# Side-chain changes in a nanobody against aminodeoxychorismate lyase

The target was a Bacillaceae aminodeoxychorismate lyase, or possibly one domain of it.

Target sequence: MKRTTRAFAAGMLFATTILAIVHYTNDKQYTTISEQQYEQIVAERNELAEKLEKQKKEIEKTTPSQKEKVYIYTLTIAKGEASRDVANRLEQAHIIDDAQSFLTYLDTHQLTRALRPGTYVVTSDMSYEQITKKITK

Starting nanobody sequence: EVQLVESGGGLVQPGGSLRLSCAASDYTFGISFMGWYRQAPGKGREFVAAIRRNGRTEYADSVKGRFTISRDNSKNTVYLQMNSLRAEDTAVYYCAAREREYSNKRYWGQGTQVTVSS

In silico complex, binder last:
Amino acid sequence: MKRTTRAFAAGMLFATTILAIVHYTNDKQYTTISEQQYEQIVAERNELAEKLEKQKKEIEKTTPSQKEKVYIYTLTIAKGEASRDVANRLEQAHIIDDAQSFLTYLDTHQLTRALRPGTYVVTSDMSYEQITKKITK
Amino acid sequence: EVQLVESGGGLVQPGGSLRLSCAASDYTFGISFMGWYRQAPGKGREFVAAIRRNGRTEYADSVKGRFTISRDNSKNTVYLQMNSLRAEDTAVYYCAAREREYSNKRYWGQGTQVTVSS
């Protein structure tokens, strides 16, 4: 009776101690990892912000004081209009320089059938990606 | 990224001629714009001439009739024939290009010096 009671009480203390150690260790390990990860994320964010600011300054330094002409065009796409006709009108309006290269871009990105009817303002400073994002949404 | 290699600069007397060349490489799709800008000491970089893939040209008023831009699409090379050179044409000449597919940024060459002096 007395030996069994002492052994049972010692087993419960041992189990409680193990659970406390695991809980403490887990909390400390989590906290330490989170603090290191947080500091790394902040440092990386600061480095990227510095790189972006340097890039902005370089762009401003190399921006010409006088530039080539920029053309503006109001593009109206009719329901069911062929993409070739849209590309030809963009070229005739000086928005793009080569209708075939724009059609190739659309085909490469599987967007030839994705042009949406509507009216859009496009400029000759826009990339094919920028034009396409406007006219396929 | 697009790389631009310029050549043909130098020293010439007033009334002389030079021909600048610029070759483009490391592009995915056709270069839509190729052109020339120049920067004189103490001034901003200014437009000189451009040629589009479809052959359309544009010139600054100060060079019309004296400069001719041309393009070899098979070599992705642009040329600037500069005739009747004047002291005011003295500058660093920069080649410029835009790829158009994914960006509207201008890519720049390192520049080539043109000096017009007697």

The target site combined loops bearing the acidic Glu68, Asp97, Asp98 and Asp125 with the helical residues Tyr105, His109, Tyr128 and Glu129. Numbering is sequential along each chain and follows no antibody scheme.

All complexes were modeled, and all binding outcomes were predictions rather than measurements. Each design was made from and compared with the reference, the best design so far, initially the starting nanobody. Changes were discarded unless described as retained.

## Arg52→Leu and Asn104→Tyr

Binder Arg52, in CDR2, rested against target Asp97, while Asn104, in CDR3, hydrogen-bonded to the backbone of target Asp125. After these changes, predicted affinity was much lower. No reliable complex emerged, but losing a positive charge beside an acid may have contributed.

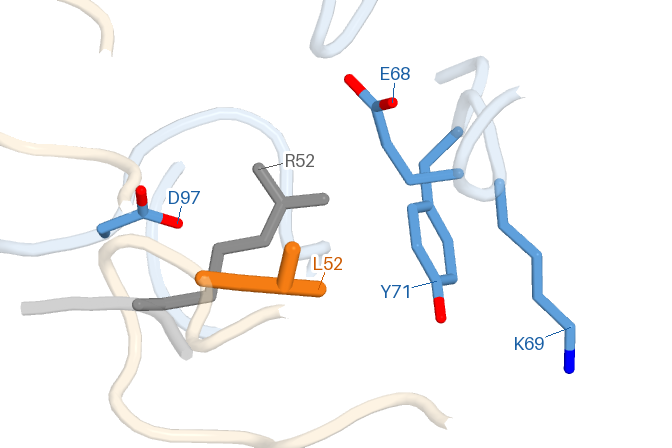
Arg52→Leu is overlaid on the reference pose, with the old side chain gray, the new one orange and target Glu68, Lys69, Tyr71 and Asp97 blue. These views use one predicted model apiece and draw its polar contacts as dashes; some don't hold up in repeat predictions, and the text doesn't count them.

## Arg53→Thr and Asn54→Asp

In CDR2, Arg53 formed a salt bridge with target Asp98, and Asn54 hydrogen-bonded to the backbone of target Asp97. Of reference and variant, the reference was predicted to bind far better. The variant could not be placed confidently, perhaps because the acidic site repelled a more negative loop.

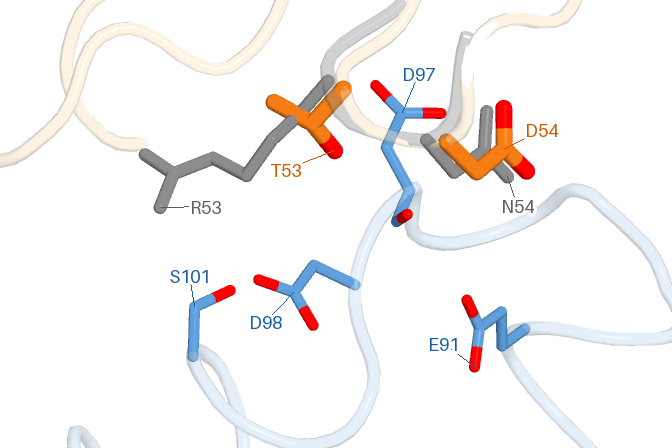
Arg53→Thr and Asn54→Asp are overlaid on the reference pose near target Asp97 and Asp98.

## Ser32→Thr and Arg52→Phe

Ser32 of CDR1 and Arg52 of CDR2 both contacted target Asp97. For this variant, modeled binding strength shrank sharply, and its position was uncertain. Added bulk and lost charge could each have disfavored the approach to that carboxylate.

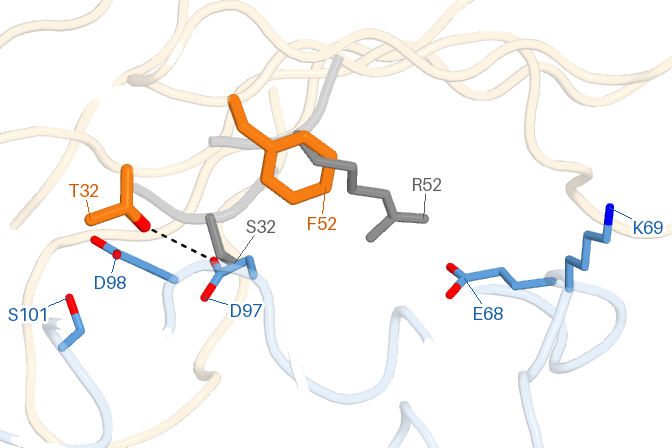
Ser32→Thr and Arg52→Phe are shown with target Glu68, Asp97 and Asp98.

## Arg56→Asp and Tyr102→Phe

Arg56 of CDR2 touched target His94. Tyr102 of CDR3 lay against target Tyr105 and His109, hydrogen-bonding to the latter. The changes made the nanobody a far worse predicted binder. Without a dependable structure, the charge reversal and the missing hydroxyl both remained possible causes.

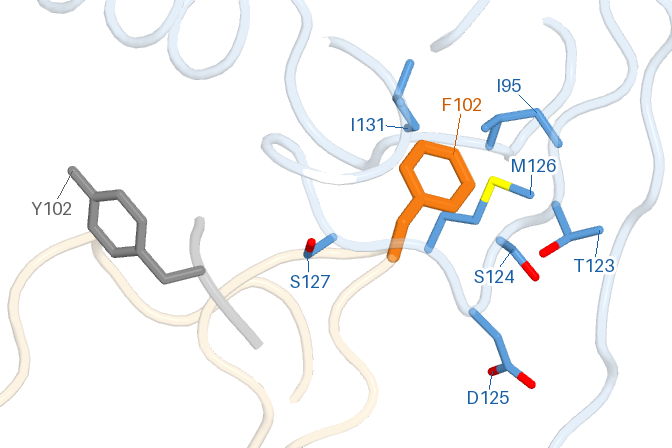
Tyr102→Phe is overlaid on the reference pose with target Asp125, Met126 and Ser127.

## Ser32→Asn and Asn54→Tyr

Binder Ser32 and Asn54 both met target Asp97, the asparagine bonding to its backbone. This pair greatly impaired predicted binding. No clear arrangement resulted, possibly because the larger side chains crowded the target loop.

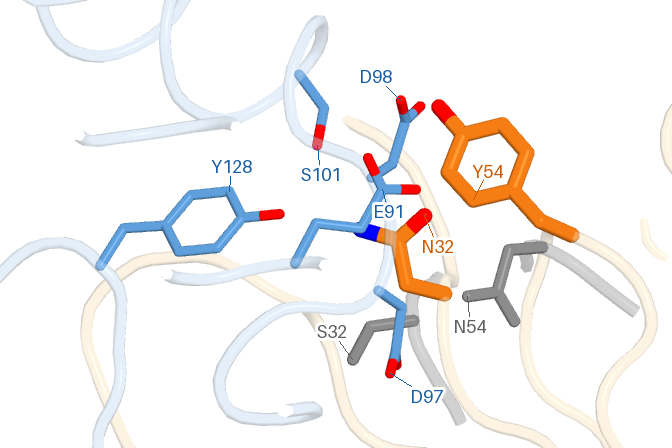
Ser32→Asn and Asn54→Tyr are overlaid on the reference pose near target Asp97, Asp98 and Ser101.

## Phe33→Arg and Glu101→Leu

Phe33 of CDR1 contacted target Glu68. Glu101 of CDR3 lay against target Tyr105 and shared a backbone hydrogen bond with target Glu129. After the changes, predicted affinity was higher, and both were retained in a new reference.

Leu101 nestled against target Tyr105 and Tyr128, with backbone bonds to target Tyr128 and Glu129, while Arg33 only grazed target Gln66, Glu68 and Asp97. The nanobody shifted, bringing its Phe29 onto target Thr104 and Tyr105 and losing framework bonds to target Ser65 and Glu68. Leucine probably suited the aromatic patch, and arginine the acidic surroundings, but neither change was tested alone.

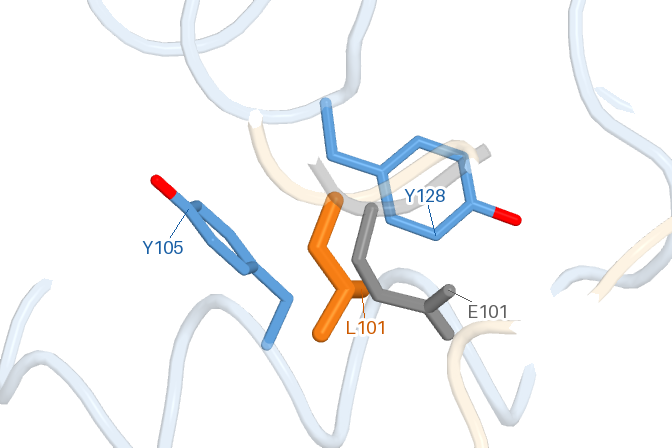
Glu101→Leu is shown with target Tyr105 and Tyr128.

## Glu58→Asn and Asn104→Tyr

Glu58 of CDR2 had no persistent contact in the new reference, whereas binder Asn104 still bonded to the backbone of target Asp125. Of the two designs, the reference was by far the better predicted binder. The variant gave no trustworthy contacts to explain why.

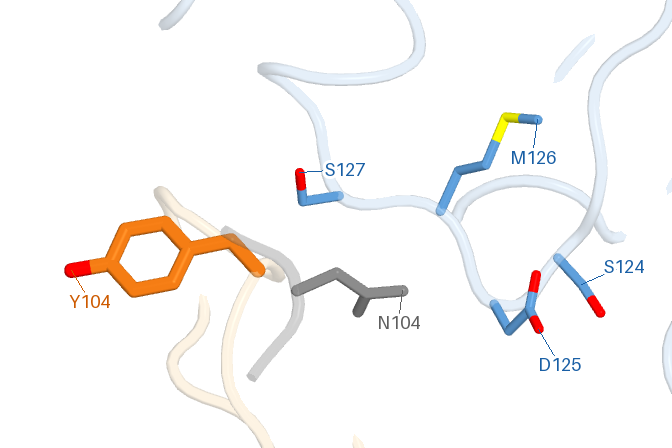
Asn104→Tyr is shown with target Ser124 through Ser127.

## Arg98→Lys and Arg100→Gln

In CDR3, Arg98 formed a salt bridge with target Glu68, and Arg100 hydrogen-bonded to the target backbone at Ile95, Ser124, Met126 and Tyr128. The variant's computed binding strength fell steeply.

Lys98 made no lasting contact, while Gln100 kept those bonds except the one to target Ser124. The shorter lysine may have been unable to hold the salt bridge, and the loss of charge at binder position 100 may also have mattered.

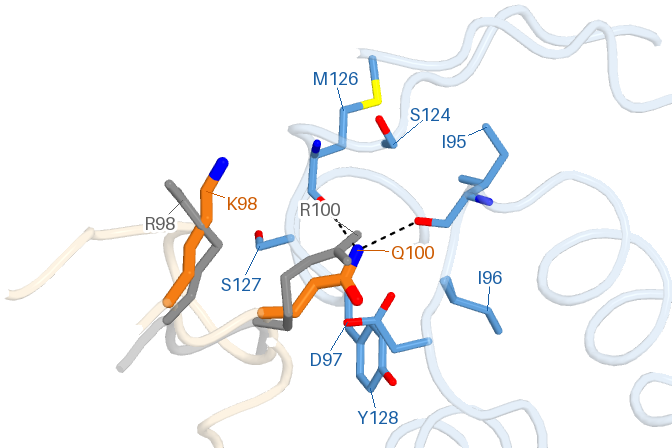
Arg98→Lys and Arg100→Gln are shown with target Ile95, Asp97, Ser124 and Tyr128.

## Ser32→Asn and Asn104→Ser

Binder Ser32 hydrogen-bonded to target Asp97, and binder Asn104 to the backbone of target Asp125. These changes made predicted binding much worse. In a shifted pose, Asn32 lost regular contact and Ser104 merely brushed target Asp125 and Ser127, suggesting that polarity alone could not preserve the bonds.

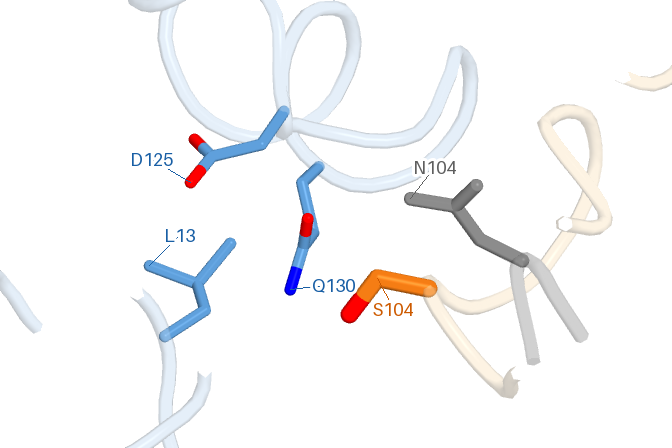
Asn104→Ser is shown near target Asp125 and Gln130, with the reference overlaid on the new pose.

## Arg56→Lys and Asn104→Thr

Binder Arg56 hydrogen-bonded to target His94, and binder Asn104 engaged target Asp125. The pair severely impaired modeled binding. The complex was poorly defined, although altered reach could have disrupted either interaction.

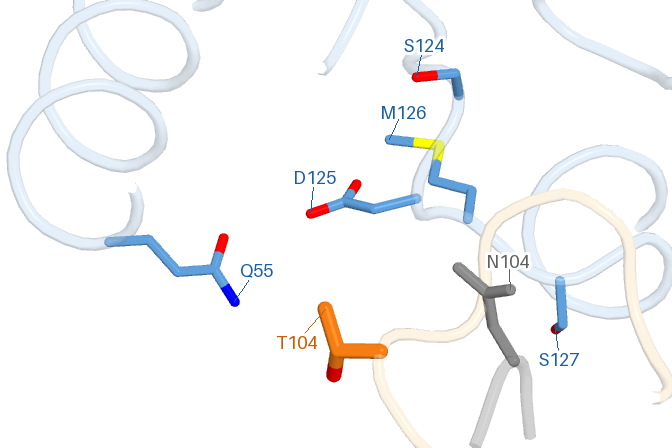
Asn104→Thr is overlaid on the reference pose near target Ser124 through Ser127.

## Ser32→Asp and Arg33→Asp

In CDR1, Ser32 bonded to target Asp97, and Arg33 lightly contacted target Gln66, Glu68 and Asp97. After the changes, predicted affinity was far lower. No convincing pose was found, consistent with repulsion between the new carboxylates and the target's own.

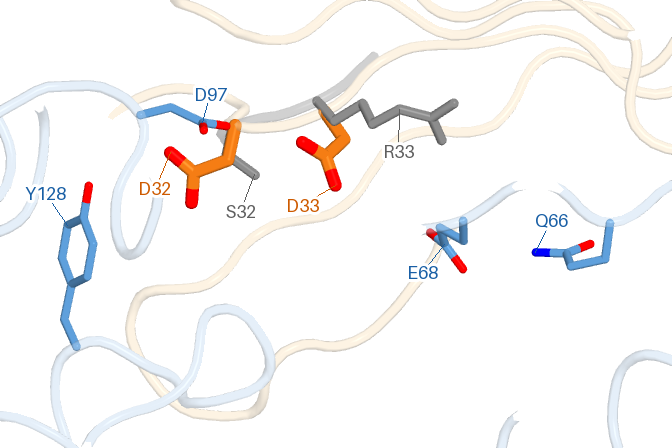
Ser32→Asp and Arg33→Asp are shown with target Gln66, Glu68 and Asp97.

## Leu101→Val and Arg106→Leu

In CDR3, Leu101 rested on target Tyr105 and Tyr128, and Arg106 formed a salt bridge with target Glu68. Between reference and variant, the binding prediction heavily favored the reference. The variant's placement was unresolved, but leucine cannot form that salt bridge, and valine may have covered the rings less well.

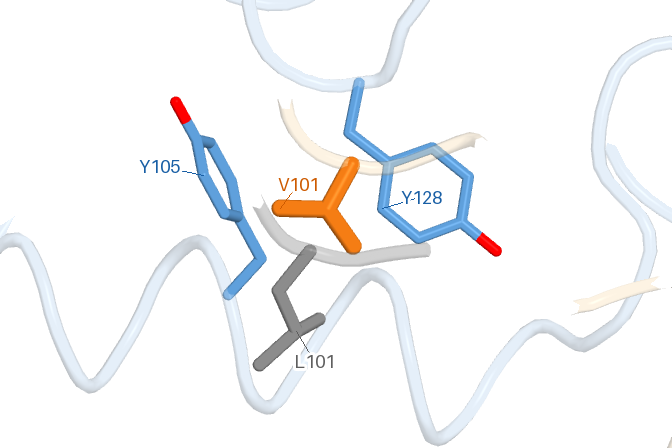
Leu101→Val is shown with target Tyr105 and Tyr128.

## Arg100→Lys

Binder Arg100 lay along target Tyr128 and bonded to the target backbone there and at Ile95, Ser124 and Met126. For this variant, predicted binding strength grew, and the change was retained in the reference.

Lys100 preserved these contacts apart from the bond to target Ile95. Binder Arg33 also settled against target Glu68, and binder Arg52 against target Asp97. A slimmer cation may have fitted better among the backbone carbonyls.

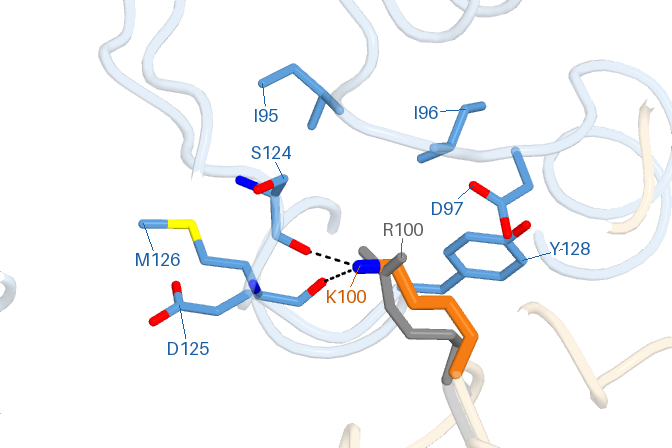
Arg100→Lys is shown with target Ile95, Ser124, Met126 and Tyr128.

## Lys100→Glu and Leu101→Val

Binder Lys100 bonded to the target backbone at Ser124, Met126 and Tyr128, while binder Leu101 contacted target Tyr105 and Tyr128. The changes produced a much poorer predicted binder.

Val101 kept the leucine's partners. Glu100 gained a bond to target Ser101, but lost those to target Ser124 and Met126 and sat close to target Asp97. Repulsion was a plausible contributor, although a cost from valine could not be excluded.

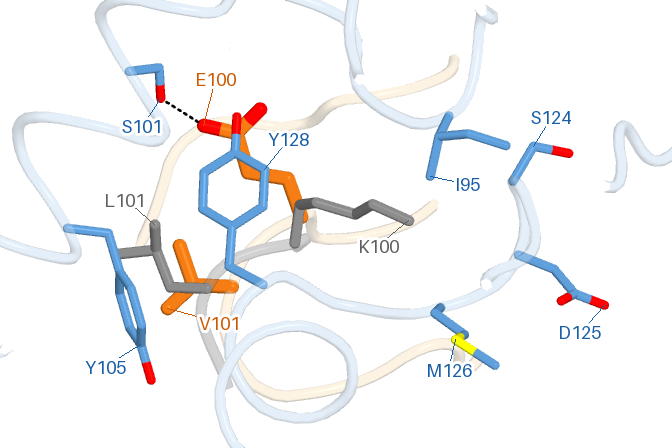
Lys100→Glu and Leu101→Val are shown with target Ser101, Tyr105 and Tyr128.

## Asn104→Tyr

Binder Asn104 touched target Asp125 and hydrogen-bonded to its backbone. This single change greatly weakened predicted binding and left the pose uncertain. In this reference, the ring apparently could not compensate for the lost amide.

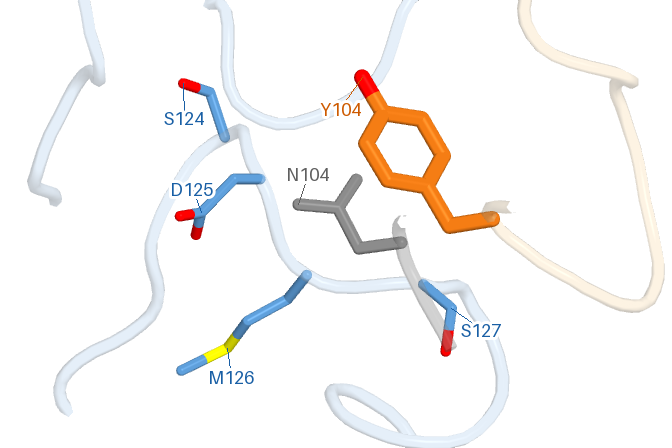
Asn104→Tyr is shown beside target Ser124, Asp125, Met126 and Ser127.

## Tyr102→Trp

Binder Tyr102 contacted target Tyr105, His109 and Glu129, and its backbone bonded to target Ser127. After the change, computed affinity was much lower. No reliable complex was obtained, and the indole may have been too large for this surface.

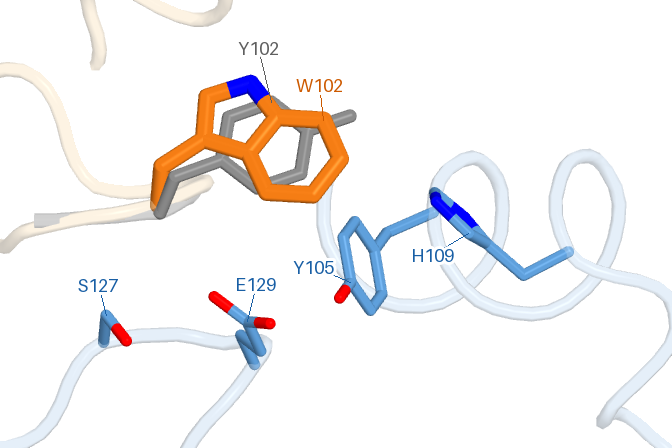
Tyr102→Trp is shown with target Tyr105, His109, Ser127 and Glu129.

## Ser32→Lys and Lys100→Glu

Binder Ser32 touched target Asp97, and binder Lys100 bonded to the target backbone at Ser124, Met126 and Tyr128. Of the two designs, the reference was expected to bind far better.

The pose shifted, with Glu100 holding only target Tyr128. Lys32 contacted target Asp97 and bonded to the target backbone at Ile95 and Ser124. A cation supplied from CDR1 seemingly could not offset the charge reversal in CDR3.

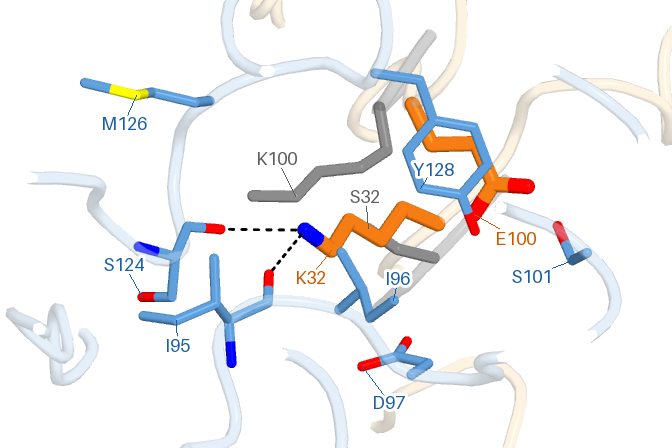
Ser32→Lys and Lys100→Glu are shown with target Ile95, Asp97, Ser124 and Tyr128.

## Glu99→Asp and Asn104→Tyr

In CDR3, Glu99 had no consistent target contact, while Asn104 bonded to the backbone of target Asp125. For this variant, predicted binding strength grew, and both changes were retained.

Tyr104 lay against target Glu68 and Asp125 and hydrogen-bonded to the former, while some packing elsewhere was lost, including that of binder Phe29 on target Tyr105. Asp99 made no stable contact. Because Asn104→Tyr alone had fared poorly on the same reference, the difference lay with Glu99→Asp. The shorter acid may have let the loop accommodate tyrosine, but the contacts did not reveal how.

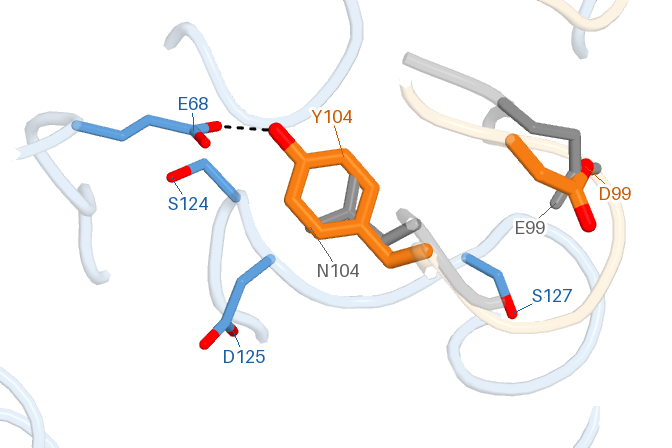
Glu99→Asp and Asn104→Tyr are shown with target Glu68 and Asp125.

## Phe33→Arg, Glu99→Asp, Arg100→Lys, Glu101→Leu and Asn104→Tyr combined

The best design carried these changes together. It was predicted to bind far better than the starting nanobody, with moderate confidence in the modeled interface.

Final nanobody sequence: EVQLVESGGGLVQPGGSLRLSCAASDYTFGISRMGWYRQAPGKGREFVAAIRRNGRTEYADSVKGRFTISRDNSKNTVYLQMNSLRAEDTAVYYCAARDKLYSYKRYWGQGTQVTVSS

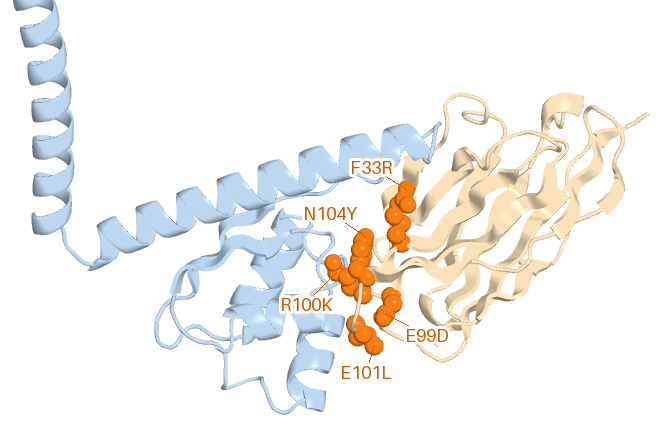
The final complex is shown with the target pale blue, the binder pale orange and the changed side chains as orange spheres.

Overall, the predictions favored a positive binder face against the acidic loops. Binder Arg33, Arg52, Arg98 and Arg106 formed salt bridges with target Glu68, binder Arg52 also with target Asp97, and binder Arg53 with target Asp98. The binder's small Ser32 hydrogen-bonded to target Asp97, and its Arg56 to target His94.

In CDR3, which paired with the target backbone at Tyr128 and Glu129, the predictions favored lysine at position 100 among the carbonyls, leucine at 101 against the aromatic patch, and tyrosine at 102. Tyrosine at 104 was favored only alongside binder Asp99, with asparagine otherwise preferred. They argued against tryptophan at 102 and, on the evidence of paired changes only, against enlarging binder Ser32, removing salt-bridging arginines, or placing new acids opposite the target's acidic loops.